Interviewer: The target is the ParE toxin of the parDE type II toxin-antitoxin system from Bacteroidales.

Target sequence: MQQYKYLYTKRAAAKIRSFYKNVAKKYRHTYSYEDMERNVRDAFFAIYAIERSLPRRKPTLSRWAGYHMANTDKWYYAYVIEGDTIKVVDACHAQNMR

Starting minibinder: EFEKLLAKLLQLNFPFALQITDKEDENGEPYMEIEIAFIDNGKVIASVRFRVYNDSLGEEDLEKLREVLRKLEAAEAEAEAAAQ

Predicted complex (target, then binder):
């Protein structure tokens, strides 16, 4: 079984962080800052949970041509493999994957 | 507490490398080794490696996380001030 290091680029990390920041801003009466932080952490760690089955499939998004894609029920991740490192170059919340 | 500290660290505006490895200690007890390296301008500016047993962390490793958090919060505050 291959063990990978996951490098989240500034762009990929910002996509995840800003999504939940915007949710917390919109629903500030019922959605806490701790909810935001937890959801961001979970999104970063979710790719580890699918590591064994990481699909090396082609993305369905044209802007991700040339990358591999993996997903949970909430997030899609565009990545490349560089040696023992998975470099996550972009992320998109599933609701925005039309 | 460990989960909250980790969530706060990952919220900070830095790219990072994350490595998670399933291991066994000297007594054969399983743990998860987590290594996180925070990056600024292509250089690692802080890193931490720790062992998690049954989703918990020892007090020494919790203090390491608190120290890294304080360091990165200070770096982020300085960067924000300089950008104003």
């Amino acid at each position: 079984m291959q063990q990978y290091k996951y490098l989240y680029t500034k762009r990929a990390a910002a996509k995840i962080r800003s999504f939940y920041k915007n949710v917390a801003k919109k629903y500030r009466h019922t959605y806490s800052y701790e909810d935001m932080e937890r959801n961001v952490r979970d999104a970063f760690f979710a790719i580890y949970a699918i590591e064994r089955s990481l699909p090396r499939r082609k993305p369905t998004l044209s802007r991700w041509a040339g990358y591999h894609m993996a997903n949970t029920d909430k997030w899609y991740y565009a990545y490349v493999i560089e040696g023992d490192t998975i470099k996550v170059v972009d992320a998109c919340h599933a609701q925005n994957m039309r | 507490e460990f989960e909250k500290l980790l969530a706060k660290l990952l919220q900070l505006n830095f790219p990072f490398a994350l490595q998670i490895t399933d291991k066994e200690d000297e007594n054969g007890e399983p743990y998860m080794e987590i290594e996180i390296a925070f990056i600024d301008n292509g250089k690692v500016i802080a890193s931490v490696r720790f062992r998690v047993y049954n989703d918990s962390l020892g007090e020494e490793d919790l203090e390491k996380l608190r120290e890294v958090l304080r360091k990165l919060e200070a770096a982020e505050a300085e960067a924000e001030a300089a950008a104003q």

Designer: All structures and effects on binding here are computed predictions, not measurements.

Interviewer: What does p.Glu3Ile do in the binder's first helix?

Designer: It is far inferior by the score. The backbone of Glu3 hydrogen-bonds to target Arg41, whereas the mutant cannot be placed reliably on the target. Losing a negative charge near that arginine may matter, but a backbone bond alone doesn't explain the drop.

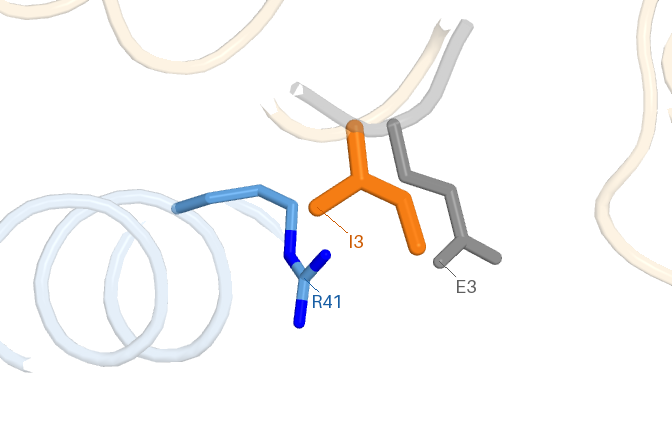
The p.Glu3Ile site with target Arg41, showing the old side chain in gray, the new in orange and target residues in blue. In every panel, a dashed line is a polar contact in that particular model; the text counts only contacts that most of the models share.

Interviewer: And p.Gln11Met, in the same helix?

Designer: It is predicted to stabilize the complex and becomes the baseline. Glutamine lies against target Glu37 and Val40; methionine keeps both and also reaches Lys21 and Met36. Its flexible, nonpolar chain probably suits this patch of hydrophobic groups and the hydrocarbon stems of charged residues.

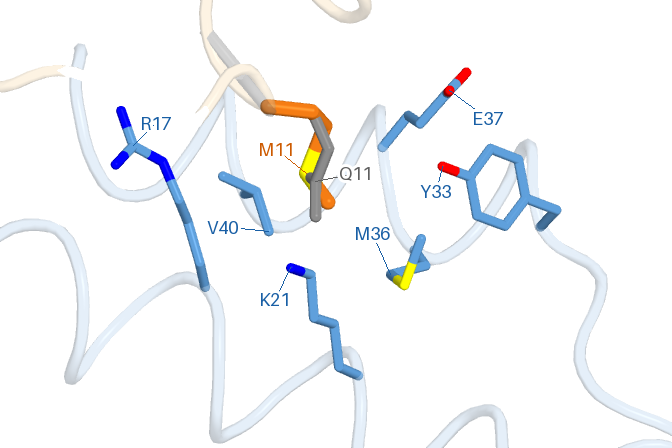
The p.Gln11Met site with target Arg17, Lys21, Tyr33, Met36, Glu37 and Val40.

Interviewer: What about p.Asp22Glu, in the binder's first strand?

Designer: The score is essentially level, so Asp22 stays. The longer acid trades a hydrogen bond to target Tyr48 for a salt bridge with target Arg52, apparently an even exchange.

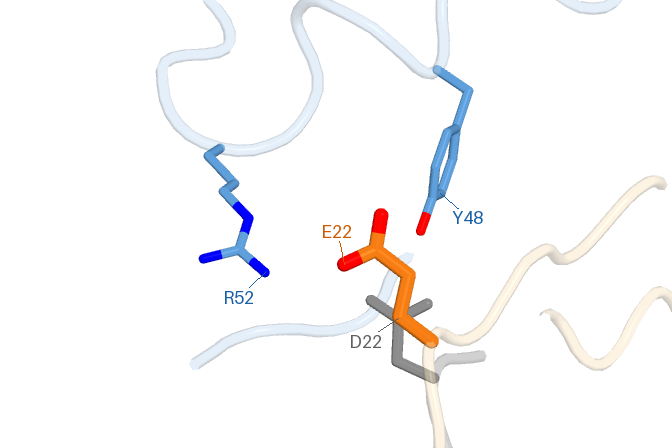
The p.Asp22Glu site with target Tyr48 and Arg52.

Interviewer: How does p.Asn13Pro fare, in the loop between helix and strand?

Designer: It is superior by the score and is kept. Both residues only graze target Arg17, so contacts don't account for the gain. Proline may stiffen the loop, where the backbones of binder Leu12 and Phe14 bond to that arginine.

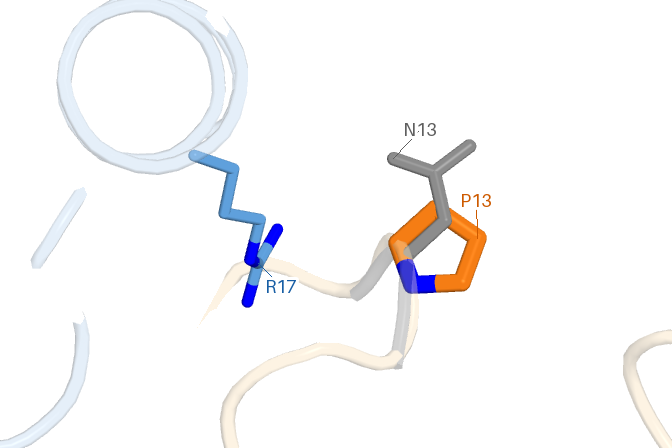
The p.Asn13Pro site with target Arg17.

Interviewer: Suppose p.Leu10Ile, p.Ala17Leu and p.Leu18Ile come together?

Designer: They are predicted to destabilize the complex greatly, and none is kept. In the helix, Ile10 retains target Arg17, Arg41 and Phe44 but swaps Phe45 for Val40. In the strand, Leu17 adds target Leu7 to Lys5, while Ile18 keeps its backbone bond to target Tyr6 and its contact with Phe45. Binder Ala7, Met11 and Pro15 also lose contacts. Isoleucine's branching near the backbone may disturb the fit, though no mutation is isolated.

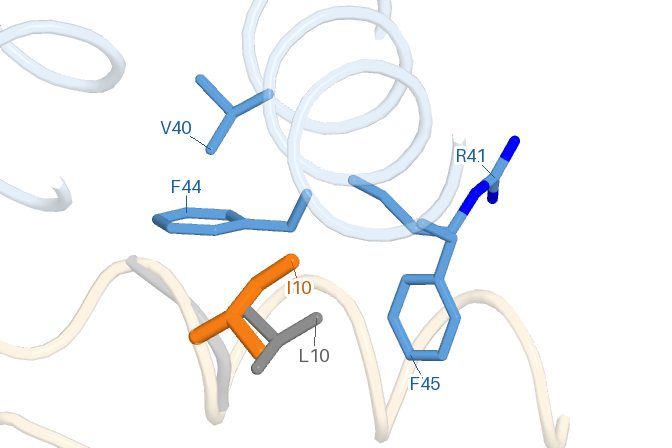
The p.Leu10Ile site with target Val40, Arg41, Phe44 and Phe45.

Interviewer: What does p.Asp22Glu do now that the baseline has Pro13?

Designer: It scores about the same and is set aside. This time glutamate keeps the hydrogen bond to target Tyr48, so the acid's length seems unimportant.

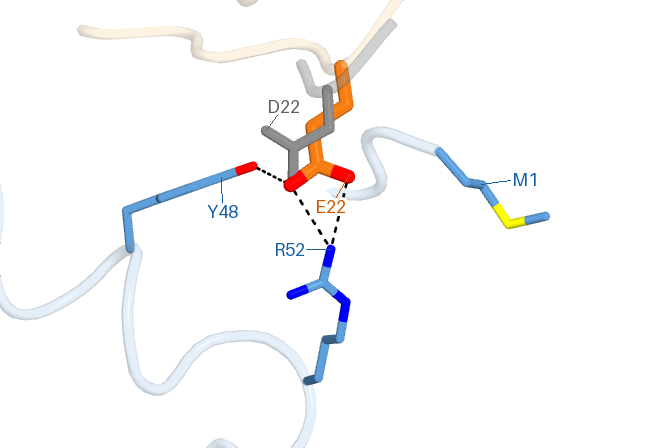
The p.Asp22Glu site with target Met1, Tyr48 and Arg52.

Interviewer: And p.Ala17Leu with p.Asp22Met and p.Leu57Ile?

Designer: This candidate is superior by the score, and all three carry forward. Leu17 meets target Leu7 where alanine met Lys5, a plausible hydrophobic gain. Met22 gives up the bond to target Tyr48, and loop position 57 has no lasting target contact either way. The credit cannot be divided, but that bond appears dispensable.

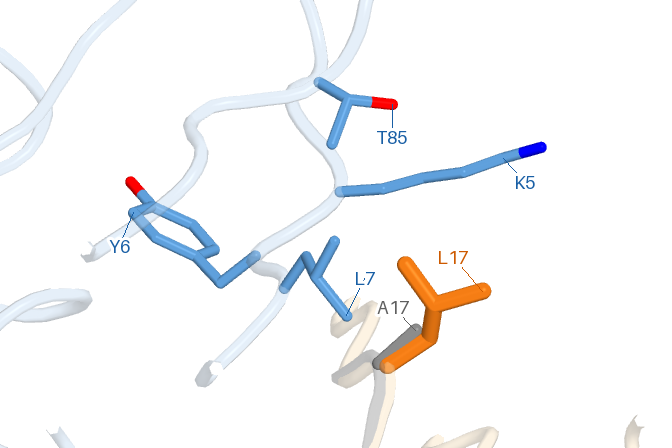
The p.Ala17Leu site with target Lys5, Tyr6, Leu7 and Thr85.

Interviewer: What happens with p.Phe16Leu, at the start of the strand?

Designer: It is predicted to destabilize the complex, so Phe16 remains. Leucine keeps the backbone bond to target Tyr8 and still touches Tyr8 and Phe44, but probably fills the space beside those rings less well. Binder Ile34 gains target Phe45, while binder Glu3 and Ala7 lose target Arg41.

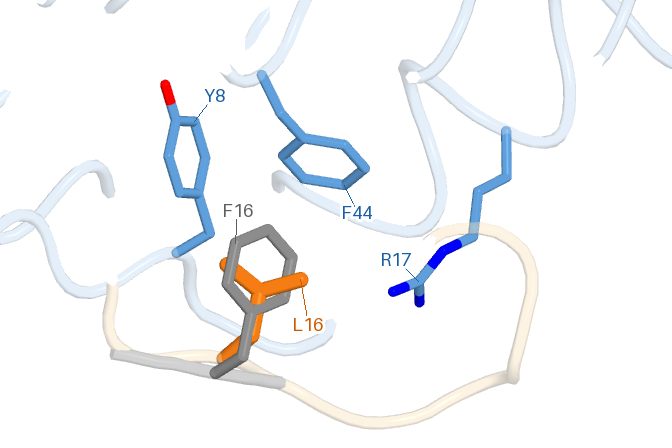
The p.Phe16Leu site with target Tyr8, Arg17 and Phe44.

Interviewer: How about p.Glu3Asp, p.Pro15Asn and p.Gln19Ser?

Designer: The trio is far inferior by the score and is dropped. Asp3 keeps the backbone bond to target Arg41. In the loop, Asn15 holds target Thr9 but loses proline's contact with Lys10, and in the strand the short Ser19 hardly reaches target Lys5. Thinner packing and a looser loop could both contribute.

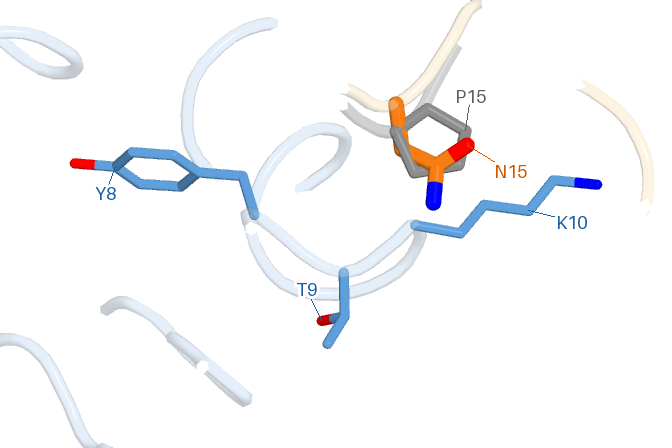
The p.Pro15Asn site with target Tyr8, Thr9 and Lys10.

Interviewer: What of p.Leu12Ile, p.Phe16Tyr and p.Ile20Glu?

Designer: Together they are predicted to destabilize the complex severely, leaving the baseline as it is. No dependable binding arrangement emerges. In the baseline, Leu12 bonds through its backbone to target Arg17, Phe16 sits against target Tyr8 and Phe44, and Ile20 against target Phe45 and Tyr48. Adding a hydroxyl and a charge to those aromatic surfaces may be costly, but this candidate cannot separate the effects.

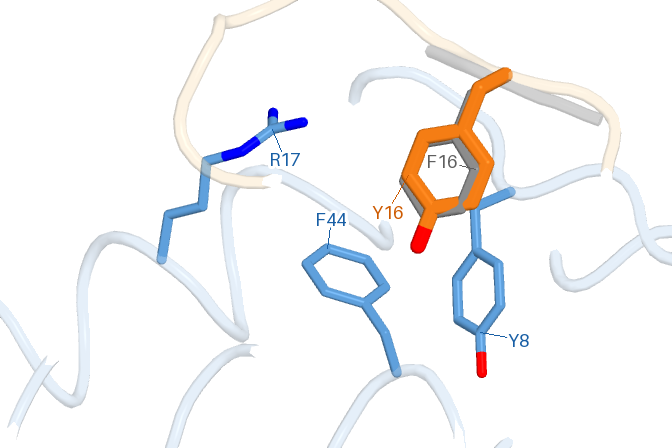
The p.Phe16Tyr site with target Tyr8, Arg17 and Phe44.

Interviewer: And p.Leu12Thr alone?

Designer: It makes no real difference to the score, and Leu12 stays. The hydrogen bond to target Arg17 comes from the backbone, which threonine supplies equally well.

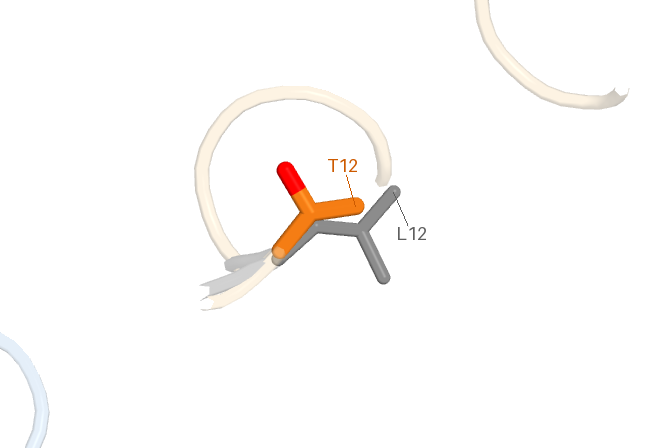
The p.Leu12Thr site, with no target residue near enough to draw.

Interviewer: What do p.Phe2Pro and p.Leu9Ile do in the first helix?

Designer: The pair is predicted to stabilize the complex and enters the baseline. Neither position keeps up contact with the target, before or after, yet Ile34 in the binder's second strand now meets target Phe45. A shift in the binder's own packing is possible, with neither mutation singled out.

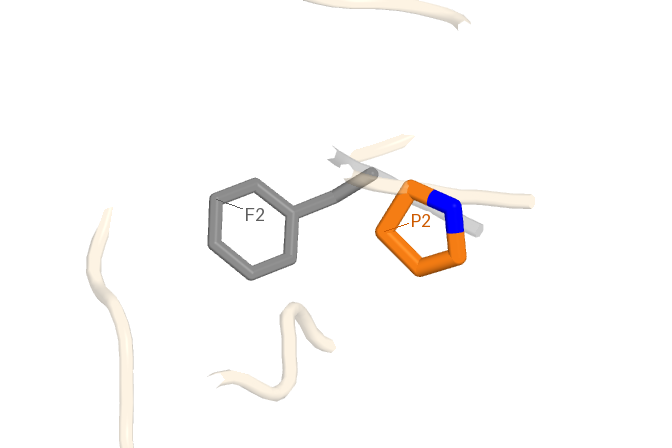
The p.Phe2Pro site, with no target residue near enough to draw.

Interviewer: How does p.Leu17Tyr compare?

Designer: It roughly ties by the score, so leucine is retained. Both residues rest against target Lys5 and Leu7, and the larger ring finds no new partner.

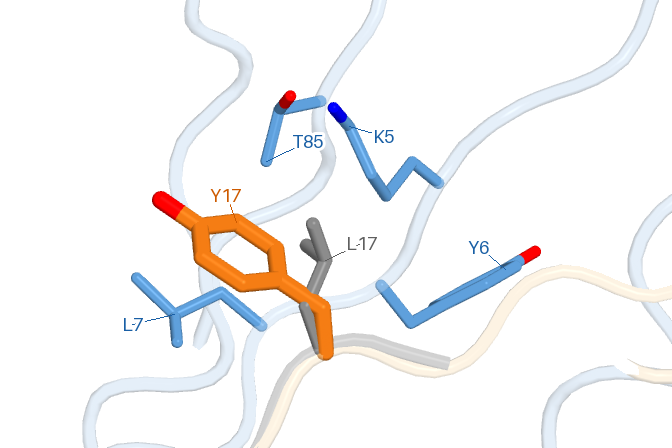
The p.Leu17Tyr site with target Lys5, Tyr6, Leu7 and Thr85.

Interviewer: What about p.Lys8Ser with p.Leu12Gln?

Designer: The prediction is about unchanged, and neither is adopted. Helix residue Ser8 hydrogen-bonds to target Glu37, which lysine only brushes, and Gln12 preserves the backbone bond to target Arg17. However, binder Glu3 loses its bond to target Arg41, and binder Lys4 and Leu6 lose packing against target Glu34 and Phe45, respectively. Gains and losses may cancel.

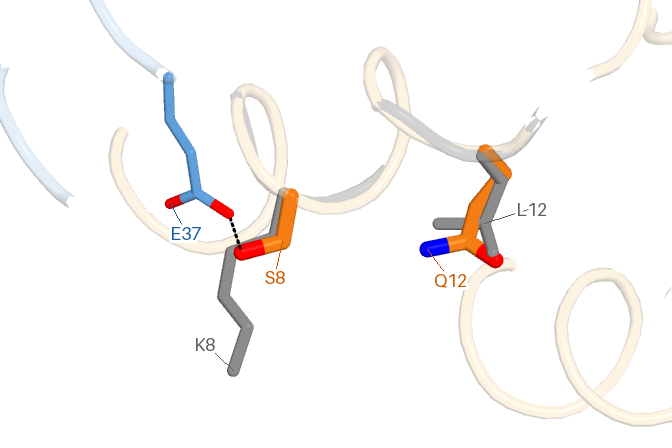
The p.Leu12Gln and p.Lys8Ser sites with target Glu37.

Interviewer: And p.Lys8Arg with p.Leu10Glu?

Designer: That candidate is inferior by the score and is discarded. Arg8, like lysine, scarcely meets target Glu37. Glu10 keeps the backbone bond to target Arg17 and forms a salt bridge with Arg41, but abandons Phe44 and Phe45. Binder Lys4 also loses its salt bridge and packing with target Glu34, and binder Leu6 loses Phe45. The new ion pair probably cannot repay the lost hydrophobic contact, although Arg8's share is unknown.

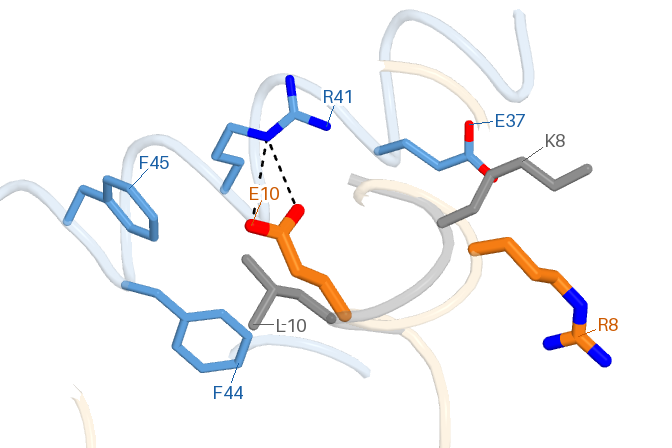
The p.Leu10Glu and p.Lys8Arg sites with target Glu37, Arg41, Phe44 and Phe45.

Interviewer: What does p.Phe16Tyr do by itself?

Designer: It is predicted to destabilize the complex sharply, so Phe16 stays. Phenylalanine bonds to the backbone of target Tyr8 and nestles against Tyr8 and Phe44; with tyrosine, the binder finds no trustworthy placement. Since leucine also fares worse, the site seems to need a close fit, with no room or partner for a hydroxyl. This mutation could suffice to explain the earlier triple that contains it.

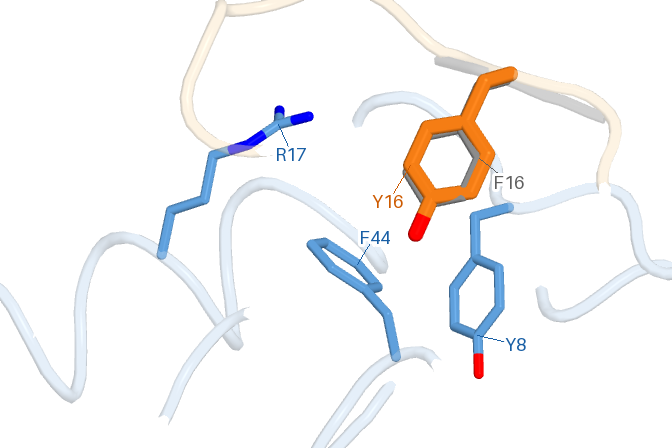
The p.Phe16Tyr site with target Tyr8, Arg17 and Phe44.

Interviewer: Which design comes out best overall?

Designer: The one carrying p.Phe2Pro, p.Leu9Ile, p.Gln11Met, p.Asn13Pro, p.Ala17Leu, p.Asp22Met and p.Leu57Ile. It is far superior to the start by the score, with a confidently predicted interface.

Final sequence: EPEKLLAKILMLPFPFLLQITMKEDENGEPYMEIEIAFIDNGKVIASVRFRVYNDSIGEEDLEKLREVLRKLEAAEAEAEAAAQ

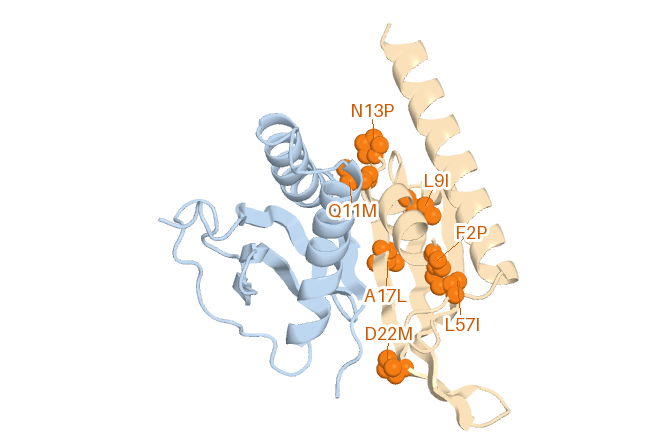
The final complex, with the target in pale blue, the binder in pale orange and side chains that differ from the start as orange spheres.

Interviewer: So what does this target want from a binder?

Designer: The predictions favor nonpolar cover for the target's aromatic patch: binder Leu6, Leu10, Leu18, Ile20 and Ile34 around Phe45, and Leu10 and Phe16 against Phe44. Position 16 prefers phenylalanine to both leucine and tyrosine, and position 11 prefers methionine, reaching toward target Lys21 and Met36.

Backbone bonds hold this arrangement, from binder residues 16 and 18 to target Tyr8 and Tyr6, and from 10, 12 and 14 to target Arg17. The favored design has prolines at 13 and 15, Gln19 against target Lys5, Glu3 beside target Arg41 and Lys4 paired with target Glu34. Binder positions 12 and 22 tolerate variety, and 17 accepts leucine or tyrosine.

The predictions argue against isoleucine at binder position 3 and, less firmly because other mutations accompany them, against isoleucine at 10 or 18 and acids at 10 or 20. They give no reason to trade aromatic packing for a salt bridge.